# Designing a nanobody against the flagellar protein FliT

The surface that this nanobody covered on FliT, a flagellar protein from Betaproteobacteria, was largely helical. It ran along the target's N-terminal helix and reached neighbouring helices, mixing hydrophobic side chains with polar and charged ones.

Target sequence: MNSFEIITIYEAILATTGQMLKAVQSADWENLIVLERECGRLTKILIINDESKMLSGELRQRKVEIIRQILADDAEIRTLTQPWMVQLQNILSNTVTNVGYFRHRTRQ

Starting nanobody: EVQLVESGGGLVQAGGSLRLSCVASGITLNTKYMAWYRQPPGNERDWVATIGERSTHYADSVKGRFTVSRDNAKNTLYLQMNSLEPEDTATYYCWDLVRQIWGQGTLVTVSS

Predicted starting complex, target first:
């Protein structure tokens, strides 16, 4: 996989995280599950191919910028889902409920 | 299962043009991330072009002469090849970047 194909996969991941953020904002949890699976498949392709490829200065800068945007989307997704789960855990803790049961990701 | 089928190859004189097609068949709704490769006789597969949702990239050897495009309604990827040179003689393959699958190839022969 060449440098342009690697960048194209990074762009695909960013498009997917953007769609995931929209799904969270609209409470479209079914779509979020589908998008998370797609993101995982794309990420596996990068793990196999990215570490073996040296990018040029311009493509390297583009890669860094895409990664920053992906991480920003991921952080916002986590922020939008985590506070709701913490509130639920607090309510259920007053009933002596197993905390581990509710520490899983929101899609569980 | 998804299959990629290339067509449009053939014999053409130098300076001529060809348009290759790559049809995705099977249960597929998304061919947003595709590429063209070519394999000259006796050589390795060489990258030609990549098309994403919002970006297109070309090898330097074909830039300005080749154009990749797609028709989402027909689930088809195109390669328009202009100003063909004998060095463009190869078997041309389409590649799905997401599914990691190859087509069977179509032979292009450019005579001098």
């Amino acid at each position: 996989m060449n440098s342009f194909e690697i960048i194209t996969i990074y762009e695909a991941i960013l498009a997917t995280t953007g769609q995931m953020l929209k799904a969270v904002q609209s409470a479209d949890w079914e779509n979020l599950i589908v998008l998370e699976r797609e993101c995982g498949r794309l990420t596996k392709i990068l793990i196999i191919n990215d570490e073996s490829k040296m990018l040029s200065g311009e493509l390297r800068q583009r890669k860094v910028e895409i990664i920053r945007q992906i991480l920003a989307d991921d952080a916002e997704i986590r922020t939008l889902t985590q506070p709701w789960m913490v509130q639920l855990q607090n309510i259920l803790s007053n009933t002596v409920t197993n905390v581990g049961y509710f520490r899983h990701r929101t899609r569980q | 299962e998804v299959q990629l089928v290339e067509s449009g190859g053939g014999l053409v004189q130098a300076g001529g043009s060809l348009r290759l097609s790559c049809v995705a068949s099977g249960i597929t709704l998304n061919t947003k991330y595709m590429a063209w490769y070519r394999q000259p006789p006796g050589n390795e597969r060489d990258w030609v072009a990549t098309i994403g949702e919002r970006s297109t990239h070309y090898a330097d050897s074909v830039k300005g002469r080749f154009t990749v495009s797609r028709d989402n309604a027909k689930n088809t990827l195109y390669l328009q090849m202009n100003s063909l040179e004998p060095e463009d003689t190869a078997t041309y393959y389409c590649w799905d970047l997401v599914r990691q699958i190859w087509g069977q190839g179509t032979l292009v022969t450019v005579s001098s």

All structures and binding effects were predicted from computer models, and none was measured. Numbering is sequential along each chain, with no antibody scheme applied. Every mutation was made in the binder, and each trial was compared with the parent sequence, the best design up to that point.

At the start, the binder's framework residues Y37 and W47 held the target's N2, F4 and E5. CDR1 lay over target T8 and A12, CDR2 met F4, E5, T8 and E11, and CDR3 spanned E5, T8, I9, L42 and I45.

## Trial 1: H57W

For binding to the target, H57W was predicted to be strongly detrimental. H57 in CDR2 had packed against target F4. Tryptophan offers a broader aromatic face, but the variant could not be placed reliably on the target, leaving the loss unexplained.

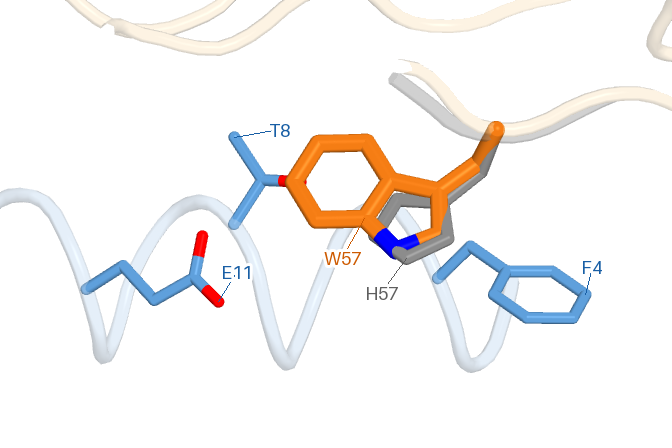
H57W overlaid on the parent's pose near target F4, T8 and E11, with the old side chain gray, the new one orange and target residues blue. Each close-up shows one of several predicted models, with close polar atoms joined by dashes; the text follows the consensus of the predictions, so the two can differ.

## Trial 2: K32S/H57R/L97I/V98G

As a result of K32S/H57R/L97I/V98G, predicted affinity fell sharply. K32 in CDR1 had only grazed target Q19, but H57 had covered target F4, and in CDR3, L97 had rested on target E5, T8 and I9, and V98 on L42. Glycine removed the side chain facing L42, although without a dependable model no single mutation could be blamed.

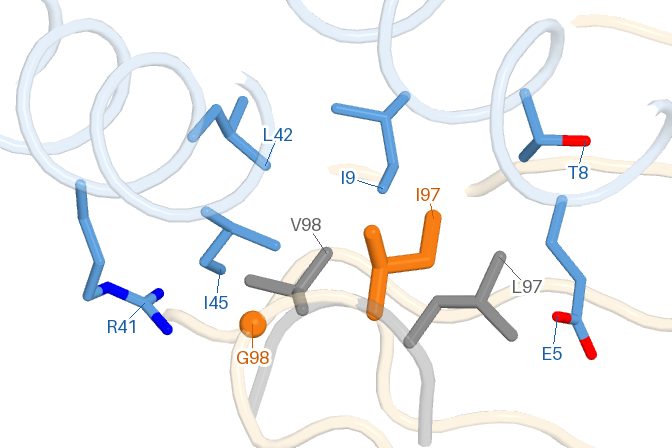
L97I and V98G near target E5, T8, I9, R41, L42 and I45.

## Trial 3: L97F/Q100R

The L97F/Q100R variant was predicted to bind far less well than the parent sequence. Phenylalanine added bulk where L97 met the target's first helix, and arginine put a charge where Q100 of CDR3 had leaned on target I45. Either might have fitted poorly, but the binding geometry stayed uncertain.

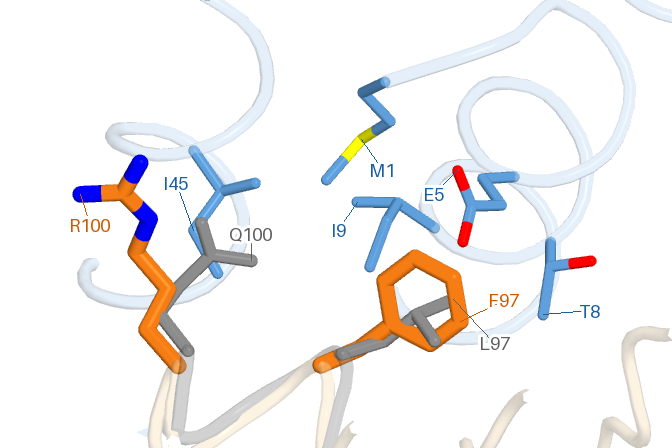
L97F and Q100R overlaid on the parent's pose near target M1, E5, T8, I9 and I45.

## Trial 4: N30R/Y33T/T50H/S55N

With N30R/Y33T/T50H/S55N, recognition of the target was expected to deteriorate severely. N30 in CDR1 had no lasting contact, but Y33 had covered target T8 and A12. In CDR2, T50 had touched target E5 and T8, and S55 had hydrogen-bonded to E11. Losing the tyrosine ring was one plausible cost, with no trustworthy complex to confirm it.

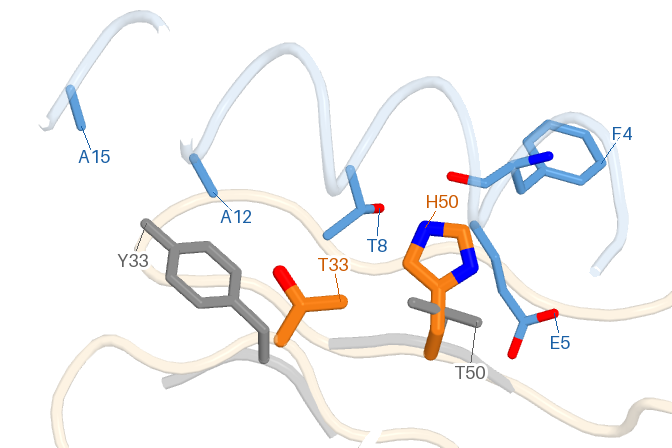
Y33T and T50H overlaid on the parent's pose near target F4, E5, T8, A12 and A15.

## Trial 5: T50F/G52S/S55G/V98T

T50F/G52S/S55G/V98T was predicted to be highly detrimental to binding. The mutations put a large ring opposite target E5 and T8, added a side chain where G52 skimmed T8, removed the hydroxyl bonded to E11, and made the partner of target L42 more polar. No clear binding mode emerged, and these effects could not be separated.

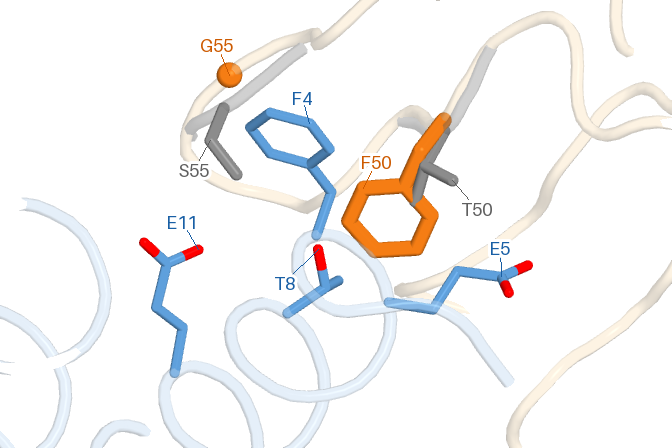
T50F and S55G overlaid on the parent's pose near target F4, E5, T8 and E11.

## Trial 6: N30T/L97S

Following N30T/L97S, computed affinity decreased. Since N30 had not engaged the target, the likelier cause was serine at 97, too small and polar to replace leucine's packing on target E5, T8 and I9. The variant's placement was too uncertain to check this.

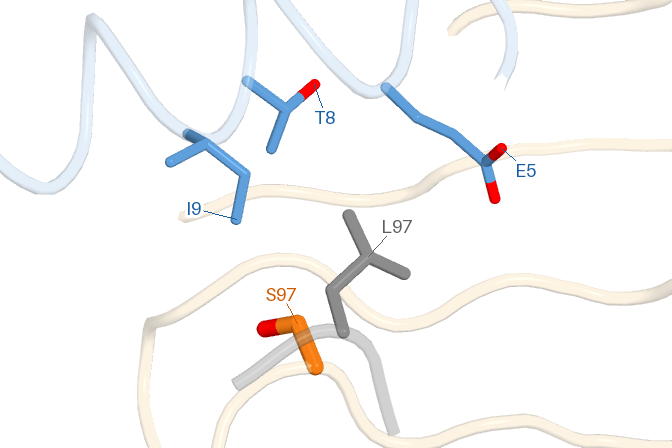
L97S overlaid on the parent's pose near target E5, T8 and I9.

## Trial 7: G52Y/H57L

The G52Y/H57L variant fell far short of the parent sequence in predicted binding. Tyrosine may have lacked room where glycine passed target T8, and leucine removed the ring facing target F4. Neither idea could be confirmed, as the complex was poorly defined.

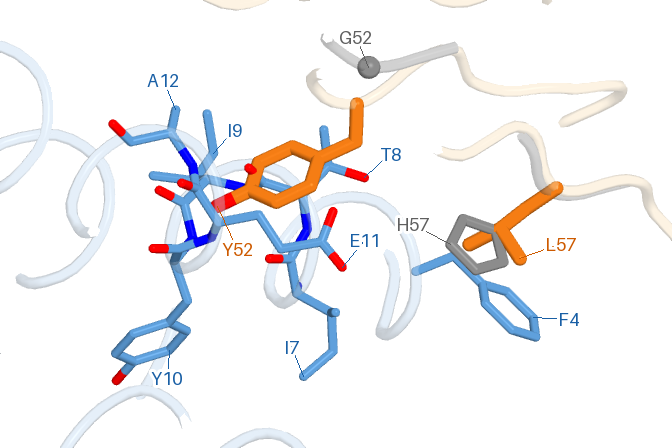
G52Y and H57L overlaid on the parent's pose near target F4, I7, T8, I9, Y10, E11 and A12.

## Trial 8: T50N

With T50N, recognition of the target was expected to improve. Threonine had simply packed against target E5 and T8, whereas asparagine kept the E5 contact and hydrogen-bonded to T8. The binder's W47 also gained packing on E5. A small amide able to pair with the T8 hydroxyl apparently suited this spot, and T50N was carried forward.

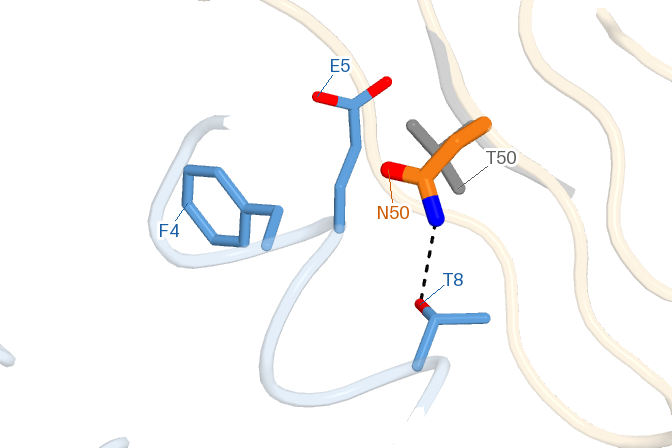
T50N near target F4, E5 and T8.

## Trial 9: V98L

For binding, V98L was predicted to be detrimental. Both side chains packed against target L42, so the contacts did not explain the decline. Leucine branches farther from the backbone than valine, which may have fitted CDR3 less well.

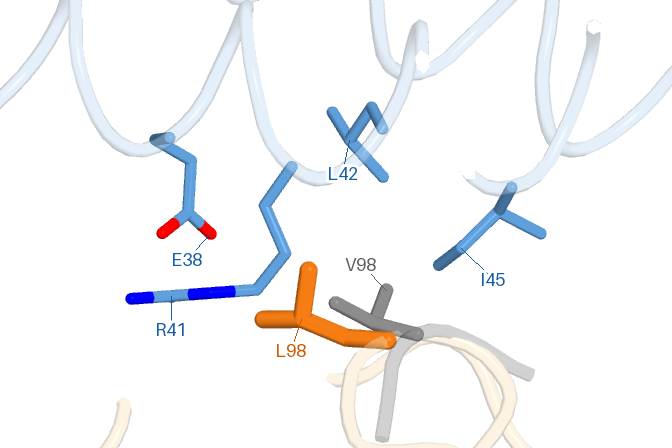
V98L near target E38, R41, L42 and I45.

## Trial 10: N50V/G52N/W95H/Q100Y

As a result of N50V/G52N/W95H/Q100Y, modelled affinity dropped steeply. Valine could not keep N50's hydrogen bond to target T8. The other mutations altered G52 beside T8, CDR3's W95 at the edge of target E5, and Q100 on target I45. The variant had no credible placement, so the lost bond was only one suspect.

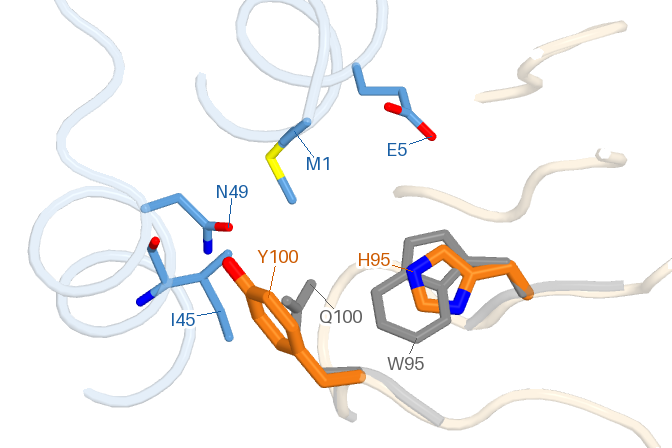
Q100Y and W95H overlaid on the parent's pose near target M1, E5, I45 and N49.

## Trial 11: E53Y/W95F

The E53Y/W95F variant underperformed the parent sequence in predicted binding. In CDR2, E53 had brushed target A15, and tyrosine merely brushed E11 instead. F95 lost tryptophan's faint contact with target E5, and the binder's L97 came off target I9. The interface thus shed packing with little in return, though neither mutation was isolated.

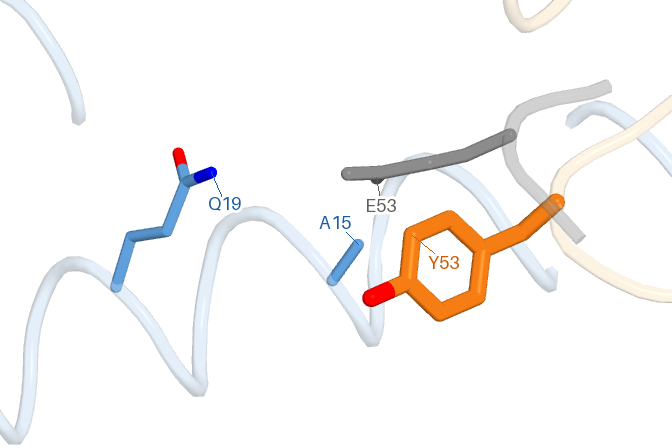
E53Y near target A15 and Q19.

## Trial 12: Y33D

With Y33D, recognition of the target was expected to worsen greatly, and no convincing complex was found. Y33 had packed on target A12. Aspartate offered a short, charged group to that methyl side chain, on a helix already bearing acidic E5 and E11, which suggested that the position needed the ring's cover.

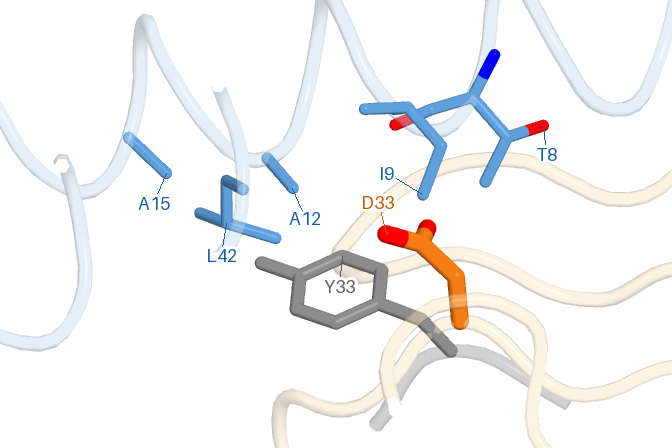
Y33D overlaid on the parent's pose near target T8, I9, A12, A15 and L42.

## Trial 13: H57W/W95F

For binding to the target, H57W/W95F was predicted to be beneficial. W57 kept histidine's packing on target F4 and extended it to L59, while F95 lost the light touch on target E5. The binder's L97 left target I9, but an unfavorable approach between binder R99 and target R41 also disappeared.

Wider hydrophobic cover was a plausible source of the gain. Yet H57W alone had fared badly in trial 1, so its value apparently depended on context, here N50 and F95. Both mutations were carried forward.

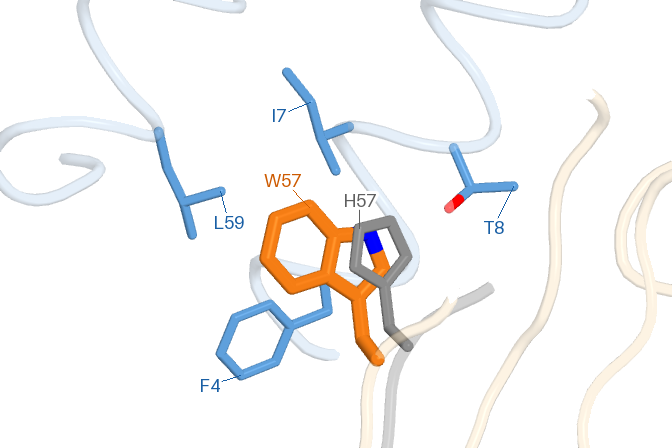
H57W near target F4, I7, T8 and L59.

## Trial 14: T31L/T56I/F95W/L97I

As a result of T31L/T56I/F95W/L97I, predicted affinity increased. The restored W95 hydrogen-bonded to target E5, which phenylalanine, lacking a ring NH, could not do. I97 retained packing on target E5 and T8 and regained I9. Positions 31 in CDR1 and 56 in CDR2 had no stable contact before or after.

The gain came even though binder W47 and N50 stopped packing on E5 and binder R54 drew near the like-charged target R62. The CDR3 changes were the likeliest contributors, but none was tested alone. All four mutations were kept.

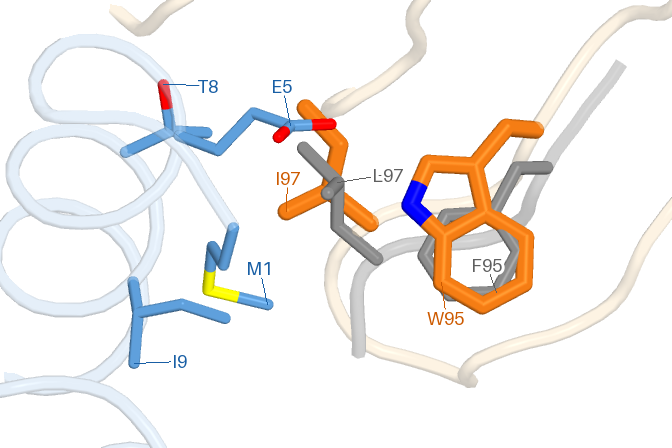
L97I and F95W near target M1, E5, T8 and I9.

## Trial 15: E53Y/I97P

The E53Y/I97P variant was predicted to bind much more weakly than the parent sequence, and it sat differently on the target. E53 had packed on target E11 and made a backbone hydrogen bond there, whereas Y53 lay on A15 and G18. P97 kept target T8 but traded E5 and I9 for A12.

The W95 bond to target E5 and N50's packing on target F4 were lost too, outweighing any relief from separating binder R54 and target R62. Proline's rigid backbone may have driven the shift, though tyrosine could have contributed.

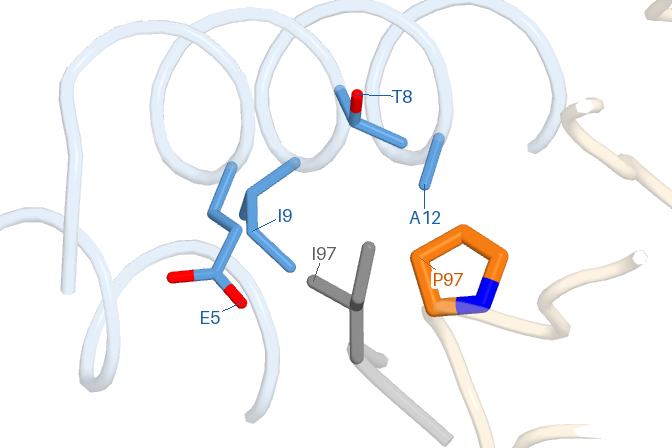
I97P near target E5, T8, I9 and A12.

## Trial 16: Y33W/N50D/I51L/E53A

With Y33W/N50D/I51L/E53A, recognition was expected to deteriorate markedly. W33 added target A15 to its contacts with T8 and A12. However, D50 lost the hydrogen bond to target T8 and put a negative charge beside E5, while W95 went from bonding with E5 to merely packing on it.

L51 lost a marginal contact with target T8, and A53 kept the backbone bond to E11 without the packing. Repulsion between D50 and target E5 was a reasonable but unisolated explanation.

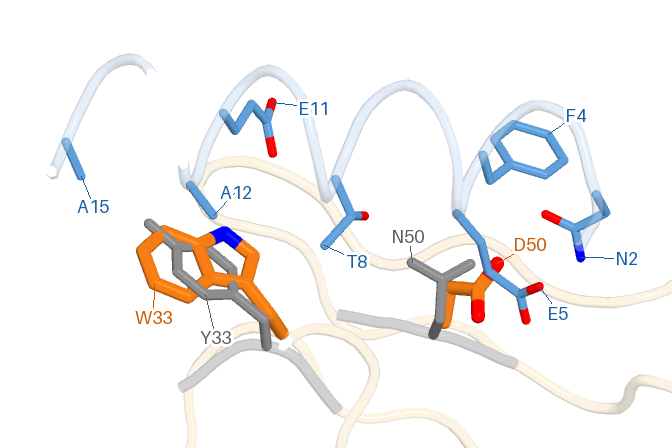
Y33W and N50D near target N2, F4, E5, T8, E11, A12 and A15.

## Trial 17: R54I/R99E

R54I/R99E was predicted to be very detrimental to binding. Isoleucine in CDR2 removed the like-charge pairing with target R62 and only grazed E11. In CDR3, E99 turned a glancing contact with target R41 into a salt bridge. Both changes looked favorable, and the loss of Q100's packing on target I45 hardly explained so large a decline.

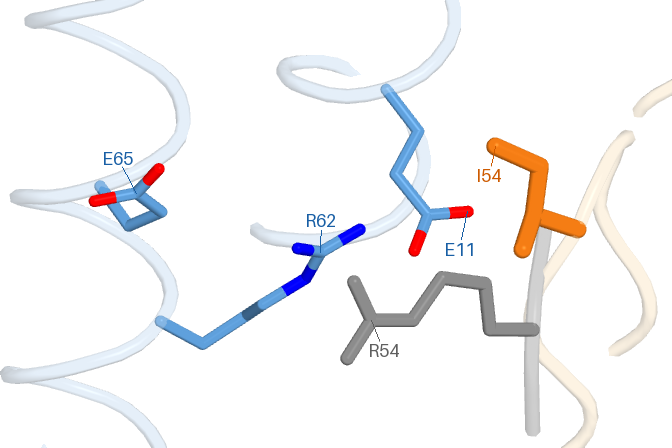
R54I near target E11, R62 and E65.

## Trial 18: G52P/R54F/I97V/V98P

Following G52P/R54F/I97V/V98P, computed affinity fell substantially. P52 skimmed target T8 and E11 as glycine had, and V97 kept isoleucine's partners. F54 replaced the repulsion with packing on target E11 and R62, and binder Y33 also reached E11.

P98 retained a backbone hydrogen bond to target R41 but left L42 for A12, and binder W47 lost target N2. Those losses, or strain from the prolines, may have outweighed the new contacts.

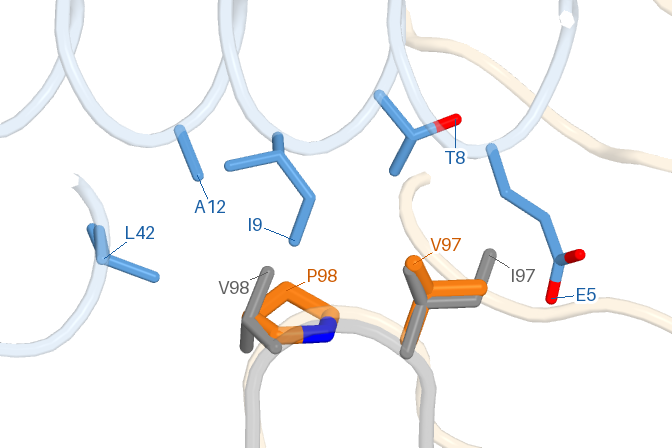
V98P and I97V near target E5, T8, I9, A12 and L42.

## Trial 19: V98I

The V98I variant roughly matched the parent sequence in predicted binding. Isoleucine preserved both the backbone bond to target R41 and the packing on L42. Like valine and unlike leucine, it branches next to the backbone, which may explain the tolerance. V98 was retained.

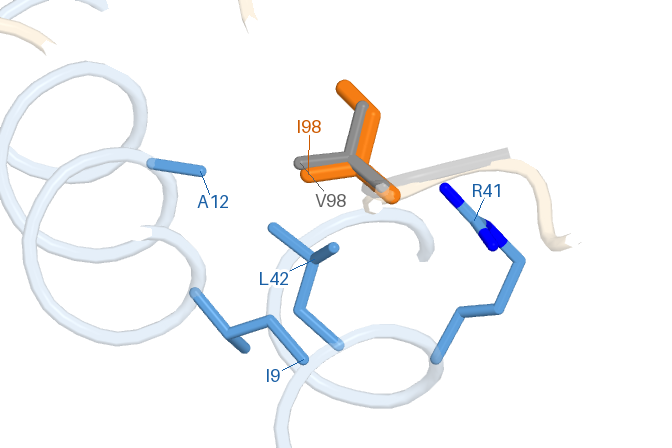
V98I near target I9, A12, R41 and L42.

## The best design and what the target favors

The best design came from trial 14. It carried T31L/T50N/T56I/H57W/L97I and was predicted to bind far better than the starting nanobody, with a confidently modelled interface.

Final nanobody: EVQLVESGGGLVQAGGSLRLSCVASGITLNLKYMAWYRQPPGNERDWVANIGERSIWYADSVKGRFTVSRDNAKNTLYLQMNSLEPEDTATYYCWDIVRQIWGQGTLVTVSS

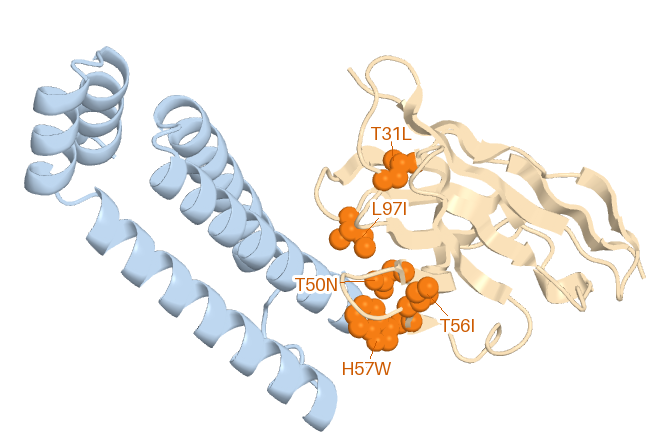
The final complex, with the target pale blue, the binder pale orange and side chains that differ from the start as orange spheres.

The predictions favored hydrogen-bond donors for the polar groups on the target's first helix: binder Y37 and W95 for E5, a neutral amide at 50 for T8, and the backbone at 53 for E11. Around these they favored aromatic cover, with binder Y33 over target T8 and A12, W47 over N2 and F4, and W57 over F4 and I7. W57 succeeded only in designs that also had N50.

In CDR3, the models favored a medium-sized aliphatic residue at 97 against target E5, T8 and I9, and valine or isoleucine at 98 against L42, with its backbone bonded to R41. Q100 completed the interface on target I45.

Aspartate at 33 and leucine at 98 were each disfavored on their own. Acidic or bulky residues at 50, any replacement of G52, tyrosine at 53 and prolines in CDR3 appeared only in losing combinations, so the case against them was weaker. Binder R54 remained close to target R62, but no variant that relieved this pairing improved predicted binding.